The target is archaeal elongation factor 1-beta, a nucleotide exchange factor in protein synthesis. The site consists of strands and their adjoining loops, and the binder is an antibody Fv. Its heavy (HC) and light (LC) chains are each numbered sequentially, and residues without a chain label belong to the target.

Target sequence: MGQIVAAYDLMPESTEVNLEAVVKKIRGIVPKGVQVLDHKILPVAFGLKKINIGFSINDENETAGSDLENALSSLPGIENIECVSSTLL

Starting design: VH: QVQLVQSGAEVKKPGSSVKVSCKASGYTSTDDDTSWVRQAPGQGLEYLGIIDLDSGEANYNEKFKGRVTITADKSTSTAYMELSSLRSEDTAVYYCARTDFDDEKEGEDEEVWGQGTMVTVSS VL: DVVMTQSPLSLPVTLGQPASISCRSSQSFLSKKGTRWVYWFQQRPGQSPRRLIYELPKRDSGVPDRFSGSGSGTDFTLKISRVEAEDVGVYYCMQLLDYNATFGQGTKLEIK

This is the structural model for those sequences.
């Protein structure tokens, strides 16, 4: 089995957070065995937006998924993360 | 200087659909989101959903999932809200609103509301 | 589901006096960075709603400084330091904590 494809919703701590800048930081912090896929900036309500971003996670790396979630949870400007889909390929 | 102009009042029968438009005039960004809110006579406010006019991406209040569809025409800076399978409880004034938010400046975002569209559902 | 409960539902006030409107949520609004996803709206008679406060306690552009918002946890307050005739209307709190907008039932402010 090769890869897990997962999508995450990242919620900012305020509407003043530059979400595209956060996406750029994500590309620099992903652990080994994780590739960044596409992202979208999606509306939530009344000016609040979220990041929806995909990752490909190497199934052979036992800690890549947890390392990713730890990295995402520690991002400056991000209030909450949620895995919204996960598919083993 | 920015105004949101909504389509006119509608009278509908139960089980039909209504589509309300919301057109921006004056200067505006097509990157702004358009939110939809309704207010039944003598009642409070209820959120329906939101659309990003540029991307066409929408998000909906779960209570209306399957009945509400929000779309946009980027070229005319117009958002649309369609509510299907109408019931008498859907009688309300429907409002659109836009928030133009600058991510670097607090207190500098602008929120504009349309004038409201009365939708009456009666047999 | 988050429920927002306002009190009082009707608030008669004398011109020039302060007014205070409470909003209580069914869930705590403690974010990891302290952001409060609580908003306040004003609807004057016959008009569309108008945002006053966003991401508590931030005041919207063009809103007079006699309006202020405060609170934490489950209890939030809108204060008007000196009520003016133009302040007549219905006030709604709203939350985005669960990333779905939920309004309180409204408080009707009127001059007695």
């Amino acid at each position: 089995m090769g890869q897990i494809v997962a999508a995450y919703d990242l919620m900012p701590e305020s509407t003043e957070v530059n979400l595209e800048a956060v996406v750029k930081k994500i590309r620099g912090i992903v652990p080994k065995g994780v590739q960044v896929l596409d992202h979208k900036i999606l509306p939530v309500a009344f000016g609040l937006k979220k990041i929806n971003i995909g990752f490909s996670i190497n199934d052979e790396n036992e800690t890549a998924g947890s390392d990713l979630e730890n990295a995402l949870s520690s991002l400056p400007g991000i209030e909450n993360i949620e895995c919204v889909s996960s598919t083993l390929l | 200087q920015v105004q949101l102009v909504q389509s006119g009042a509608e009278v509908k029968k139960p089980g039909s659909s209504v589509k309300v438009s919301c057109k921006a005039s004056g200067y505006t960004s097509t990157d702004d989101d358009t939110s939809w809110v309704r207010q039944a006579p003598g009642q409070g406010l209820e959120y329906l959903g939101i659309i990003d006019l540029d991307s066409g991406e929408a998000n909906y209040n779960e209570k209306f999932k399957g009945r509400v569809t929000i779309t946009a025409d980027k070229s005319t800076s117009t958002a649309y809200m369609e509510l299907s399978s109408l019931r008498s409880e859907d009688t309300a004034v429907y409002y659109c609103a836009r928030t133009d938010f600058d991510d670097e400046k607090e207190g500098e975002d602008e929120e504009v509301w349309g004038q409201g569209t009365m939708v009456t559902v009666s047999s | 589901d988050v429920v927002m409960t306002q009190s009082p539902l009707s608030l008669p006030v004398t011109l020039g006096q302060p007014a205070s409107i409470s909003c209580r949520s069914s869930q705590s609004f403690l974010s990891k960075k302290g952001t409060r996803w609580v908003y306040w709206f004003q609807q004057r008679p016959g008009q569309s709603p108008r945002r006053l406060i966003y991401e508590l306690p931030k005041r919207d552009s063009g809103v007079p400084d006699r309006f202020s918002g405060s609170g934490s946890g489950t209890d939030f307050t809108l204060k008007i330091s000196r009520v003016e005739a133009e302040d007549v209307g219905v006030y709604y709190c709203m939350q985005l904590l669960d990333y779905n907008a939920t309004f309180g039932q409204g408080t009707k402010l009127e001059i007695k």

The site runs from Lys40 through a loop bearing Phe46 to Lys50, and takes in Asp9, Pro12 to Glu16, and Glu79. All structures here are computer models, and every binding outcome is predicted from them rather than measured.

## Step 1: HC 35

HC Ser35 lies against Phe46. Should tryptophan in its place bind worse than the starting design? Yes, binding is predicted to weaken. Tryptophan still meets Phe46, but may be too bulky for the space.

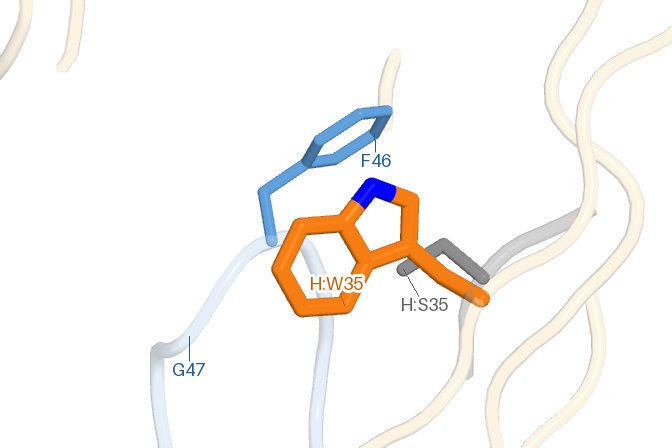
Tryptophan (orange) in place of HC Ser35 (gray), with the target's Phe46 and Gly47 (blue). In every panel, a dashed line is a polar contact in that particular model; a bond that most other predictions lack is treated as absent in the text.

## Step 2: LC 37

LC Trp37 covers Glu13, Ser14, Thr15 and Leu48. Does histidine in its place hurt? No, predicted binding is essentially unchanged, and tryptophan stays. Histidine touches Met11 and Leu48 and hydrogen-bonds to Glu79 and the Pro12 backbone, perhaps offsetting the lost packing.

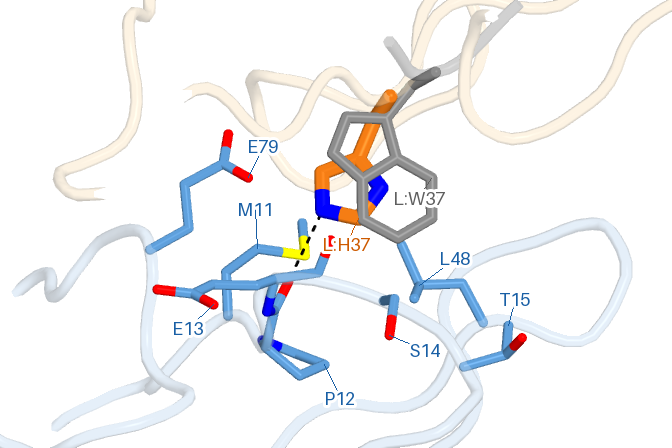
Histidine in place of LC Trp37, with Met11 to Thr15, Leu48 and Glu79.

## Step 3: LC 37 and 96

LC Trp37 and LC Leu96 both contact Leu48. With isoleucine in place of the first and tyrosine in place of the second, should binding hold or change? It is predicted to change greatly for the worse. The model finds no reliable bound arrangement, so contacts cannot explain the loss or single out either substitution.

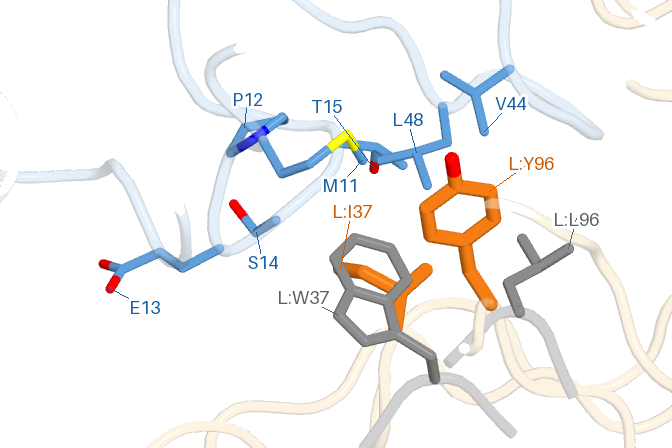
Isoleucine and tyrosine in place of LC Trp37 and LC Leu96, with Met11 to Thr15, Val44 and Leu48.

## Step 4: HC 33

HC Asp33 forms a salt bridge with Lys49. What comes of threonine in its place? A predicted improvement, which becomes the running best. Threonine only grazes Gly47 and Lys49, while HC Glu57 gains contact with Pro43. A neutral, branched side chain may fit beside this loop better than a charge.

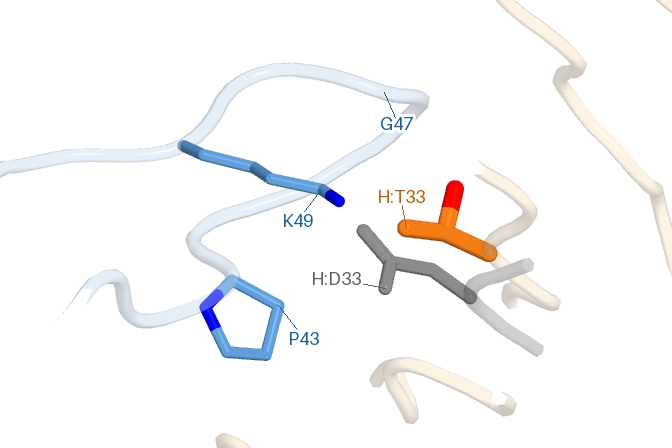
Threonine in place of HC Asp33, with Pro43, Gly47 and Lys49.

## Step 5: LC 37

LC Trp37 still spans Glu13 to Thr15 and Leu48. What is the verdict on leucine in its place? No real change is predicted, so tryptophan remains. Leucine rests on Met11 and Leu48, and LC Tyr99 reaches Asp9 and Lys50, possibly compensating.

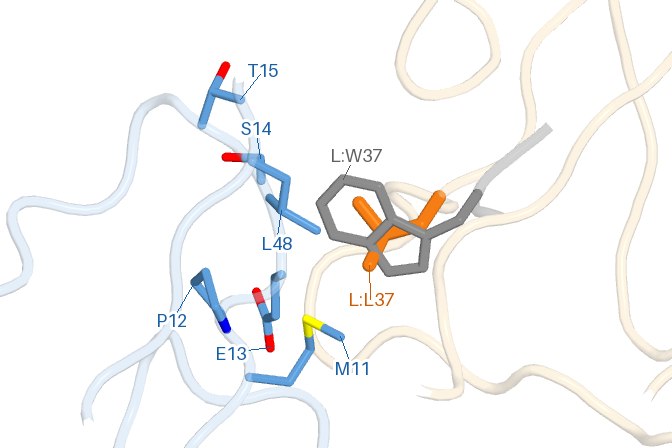
Leucine in place of LC Trp37, with Met11 to Thr15 and Leu48.

## Step 6: LC 31

LC Ser31 hydrogen-bonds to Glu79. How does proline in its place fare against the running best? About equally in the prediction, and serine stays. Proline hardly reaches Glu79, suggesting that the hydrogen bond is dispensable.

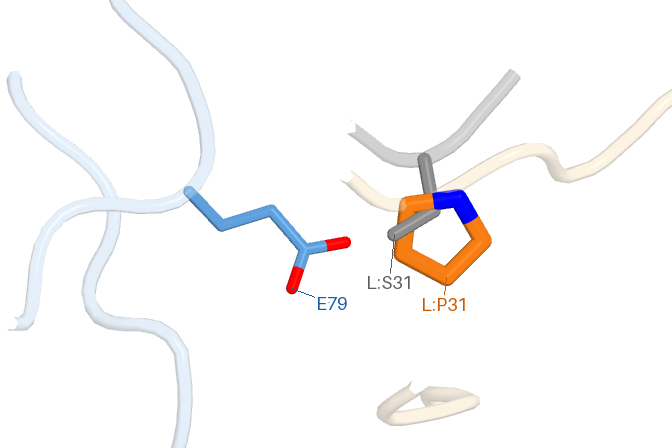
Proline in place of LC Ser31, with Glu79.

## Step 7: LC 37 and 99

Take methionine in place of LC Trp37, which covers Glu13 to Thr15 and Leu48, and isoleucine in place of LC Tyr99, which touches Met11 and Val44. Should this bind worse than the running best? Yes, it is predicted to. Methionine retains only Ser14 and Leu48, and isoleucine merely brushes Val44 and Lys50. Thinner packing at either position could be responsible.

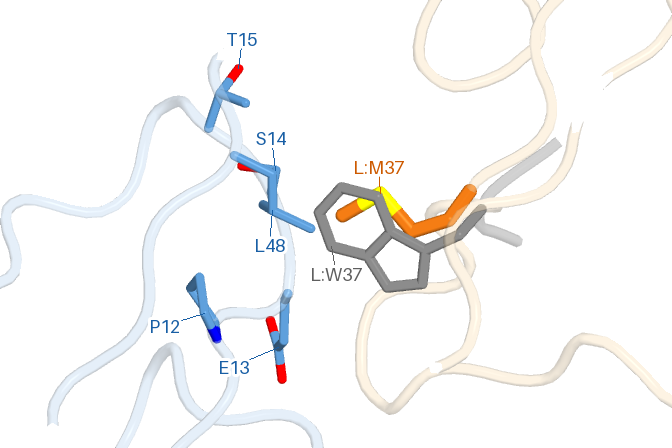
Methionine in place of LC Trp37, with Pro12 to Thr15 and Leu48.

## Step 8: HC 101 and LC 99

HC Phe101 touches Thr15 and Gly47; LC Tyr99 touches Met11 and Val44. Do isoleucine and glutamate in their respective places hurt? No, predicted binding holds level, and neither is kept. Both preserve those contacts. Glutamate adds a salt bridge with Lys50, perhaps offset by repulsion from nearby Asp9.

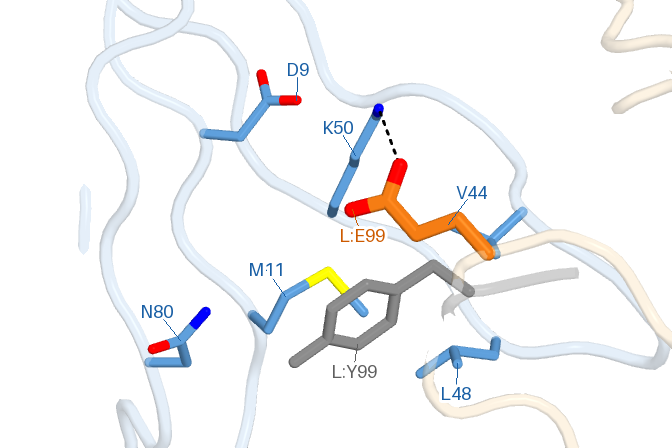
Glutamate in place of LC Tyr99, with Asp9, Met11, Val44 and Lys50.

## Step 9: HC 33

HC Thr33 skims Gly47 and Lys49. Should serine in its place leave binding intact or change it? Expect a change for the worse, despite a new hydrogen bond to the Phe46 backbone. The contacts do not explain this, though threonine's methyl group, absent from both serine and aspartate, may improve the fit.

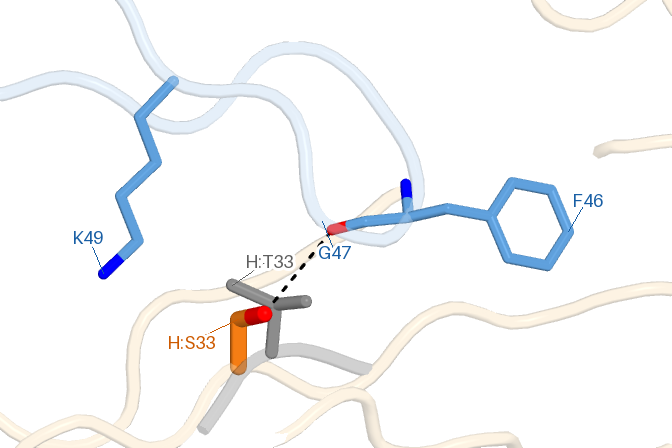
Serine in place of HC Thr33, with Phe46, Gly47 and Lys49.

## Step 10: HC 57 and 58

HC Glu57 pairs with Lys40 and lies on Leu42 and Pro43, while HC Ala58 grazes Pro43. What follows from aspartate and phenylalanine in their respective places? No meaningful shift is predicted, and the running best stands. Aspartate keeps the salt bridge and packing, and phenylalanine scarcely meets Pro43, so probably adds little.

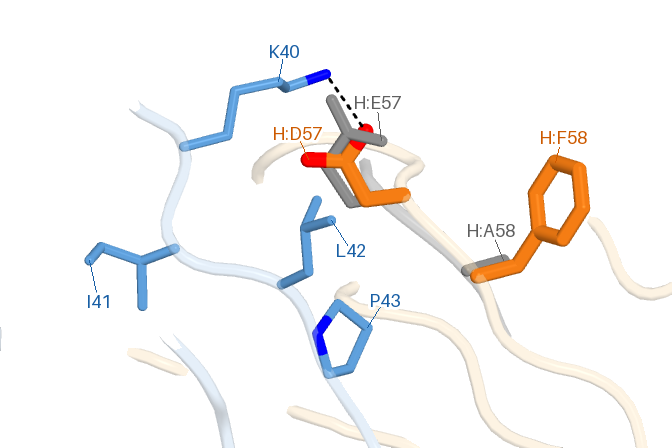
Aspartate and phenylalanine in place of HC Glu57 and HC Ala58, with Lys40 to Pro43.

## Step 11: HC 35

HC Ser35 now both touches Phe46 and hydrogen-bonds to its backbone. What is the verdict on glycine in its place? Unfavorable, with weaker predicted binding. Glycine makes no lasting target contact. Since tryptophan also loses ground, this position seems to suit a small polar side chain.

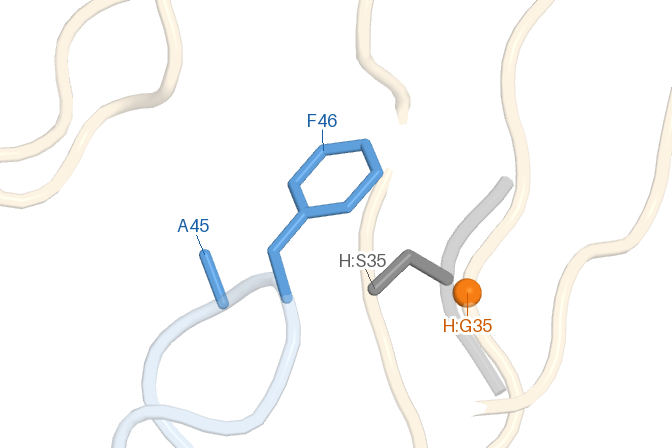
Glycine in place of HC Ser35, with Ala45 and Phe46.

## Step 12: LC 96 and 99

LC Leu96 contacts Leu48, and LC Tyr99 contacts Met11 and Val44. How do isoleucine and glutamate in their respective places fare? Better in the prediction, and both join the running best. Isoleucine reaches Ala45 as well as Leu48. Glutamate touches Val44 and forms a salt bridge with Lys50, though Asp9 is close. Added packing and charge pairing may both help, but neither substitution is tested alone.

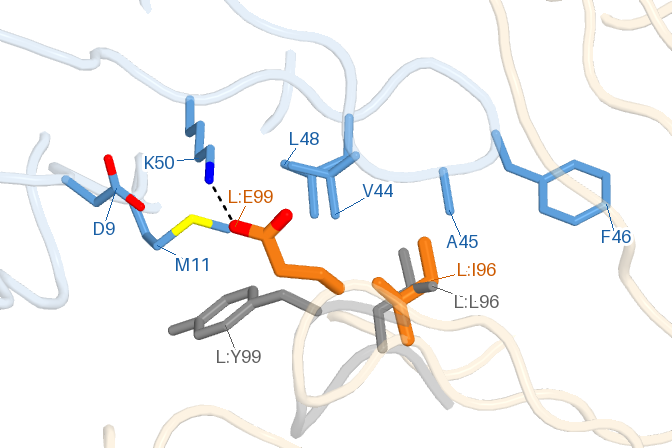
Isoleucine and glutamate in place of LC Leu96 and LC Tyr99, with Asp9, Val44, Ala45, Leu48 and Lys50.

## Step 13: HC 103 and LC 33

Consider tyrosine in place of HC Asp103, which has no consistent target partner, and arginine in place of LC Lys33, which touches Glu79. Should this bind worse? No, about the same is expected, and neither is carried forward. Tyrosine meets Asn18 and arginine forms a salt bridge with Glu13, but LC Trp37 loses Thr15, possibly cancelling any gain.

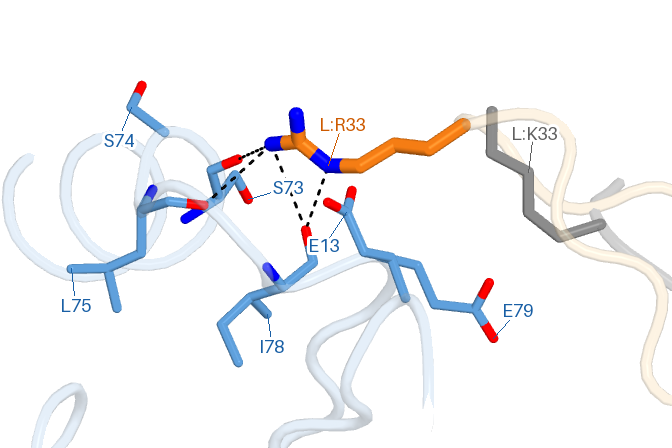
Arginine in place of LC Lys33, with Glu13 and Glu79, and the old binder laid onto the new pose.

## Step 14: HC 59 and LC 96

HC Asn59 hydrogen-bonds to the Val44 backbone, and LC Ile96 rests on Ala45 and Leu48. Do proline and valine in their respective places hurt? Yes, predicted binding falls sharply. Valine keeps both partners, while proline touches Pro43 but cannot donate a hydrogen bond. That loss is a plausible cause, though other contacts also shift and valine may contribute.

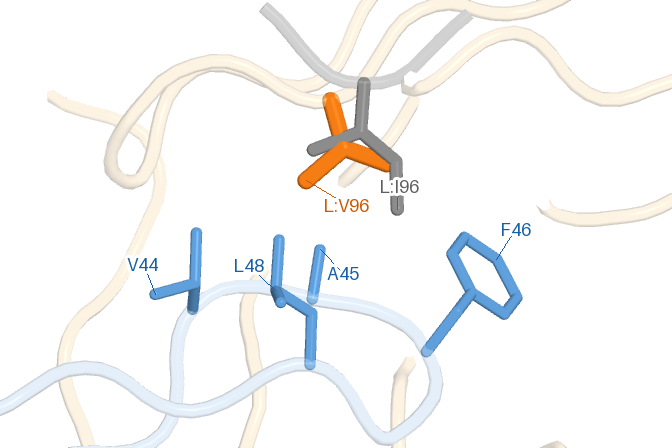
Valine in place of LC Ile96, with Val44 to Phe46 and Leu48.

## Step 15: LC 38

LC Val38 makes no sustained target contact. Should leucine in its place preserve binding or alter it? Binding is predicted to stay intact, and valine remains. Leucine likewise has no target partner, which may explain the tolerance, although LC Lys58 loses its salt bridge with Glu16.

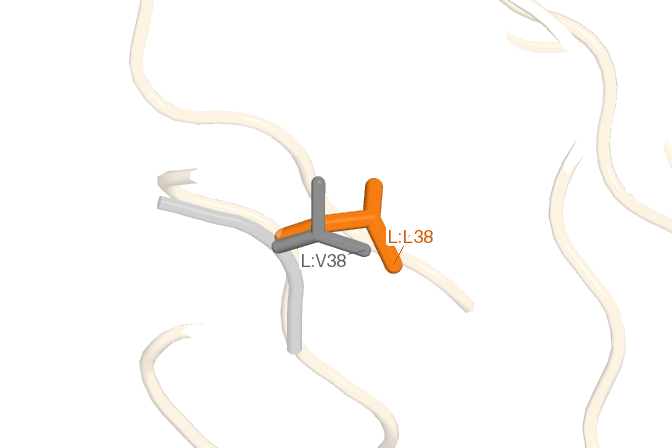
Leucine in place of LC Val38, with no target residue near enough to draw.

## What the predictions favor

The overall best comes from step 12 and carries HC Thr33, LC Ile96 and LC Glu99. It is predicted to bind far better than the start, with a confidently modelled interface.

Final design: VH: QVQLVQSGAEVKKPGSSVKVSCKASGYTSTDDTTSWVRQAPGQGLEYLGIIDLDSGEANYNEKFKGRVTITADKSTSTAYMELSSLRSEDTAVYYCARTDFDDEKEGEDEEVWGQGTMVTVSS VL: DVVMTQSPLSLPVTLGQPASISCRSSQSFLSKKGTRWVYWFQQRPGQSPRRLIYELPKRDSGVPDRFSGSGSGTDFTLKISRVEAEDVGVYYCMQILDENATFGQGTKLEIK

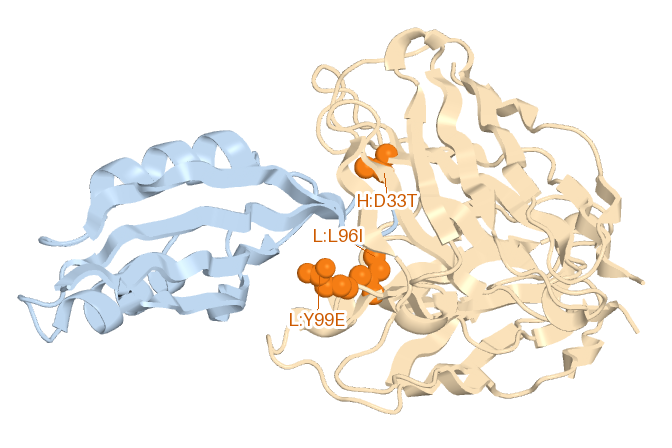
The final complex, with the target pale blue, the binder pale orange and the substituted side chains as orange spheres.

The predictions favor a hydrophobic pocket for Phe46 between the chains, lined here by HC Val37, HC Tyr47, HC Trp113, LC Met94, LC Ala101 and LC Phe103, none of which is varied. Beside it, they favor compact polar side chains that hydrogen-bond to the target's backbone: HC Thr33, HC Ser35 and probably HC Asn59.

The best model also sets aliphatic LC Ile96 against Ala45 and Leu48, and faces the target's lysines with acids: HC Glu57 at Lys40, HC Asp31 and HC Asp52 at Lys49, and LC Glu99 at Lys50. Tryptophan, histidine or leucine can serve at LC 37, while extra contacts at the rim bring no clear gain.

The predictions argue against tryptophan or glycine at HC 35, and aspartate or serine at HC 33. They also disfavor three pairs: LC Ile37 with LC Tyr96, LC Met37 with LC Ile99, and HC Pro59 with LC Val96.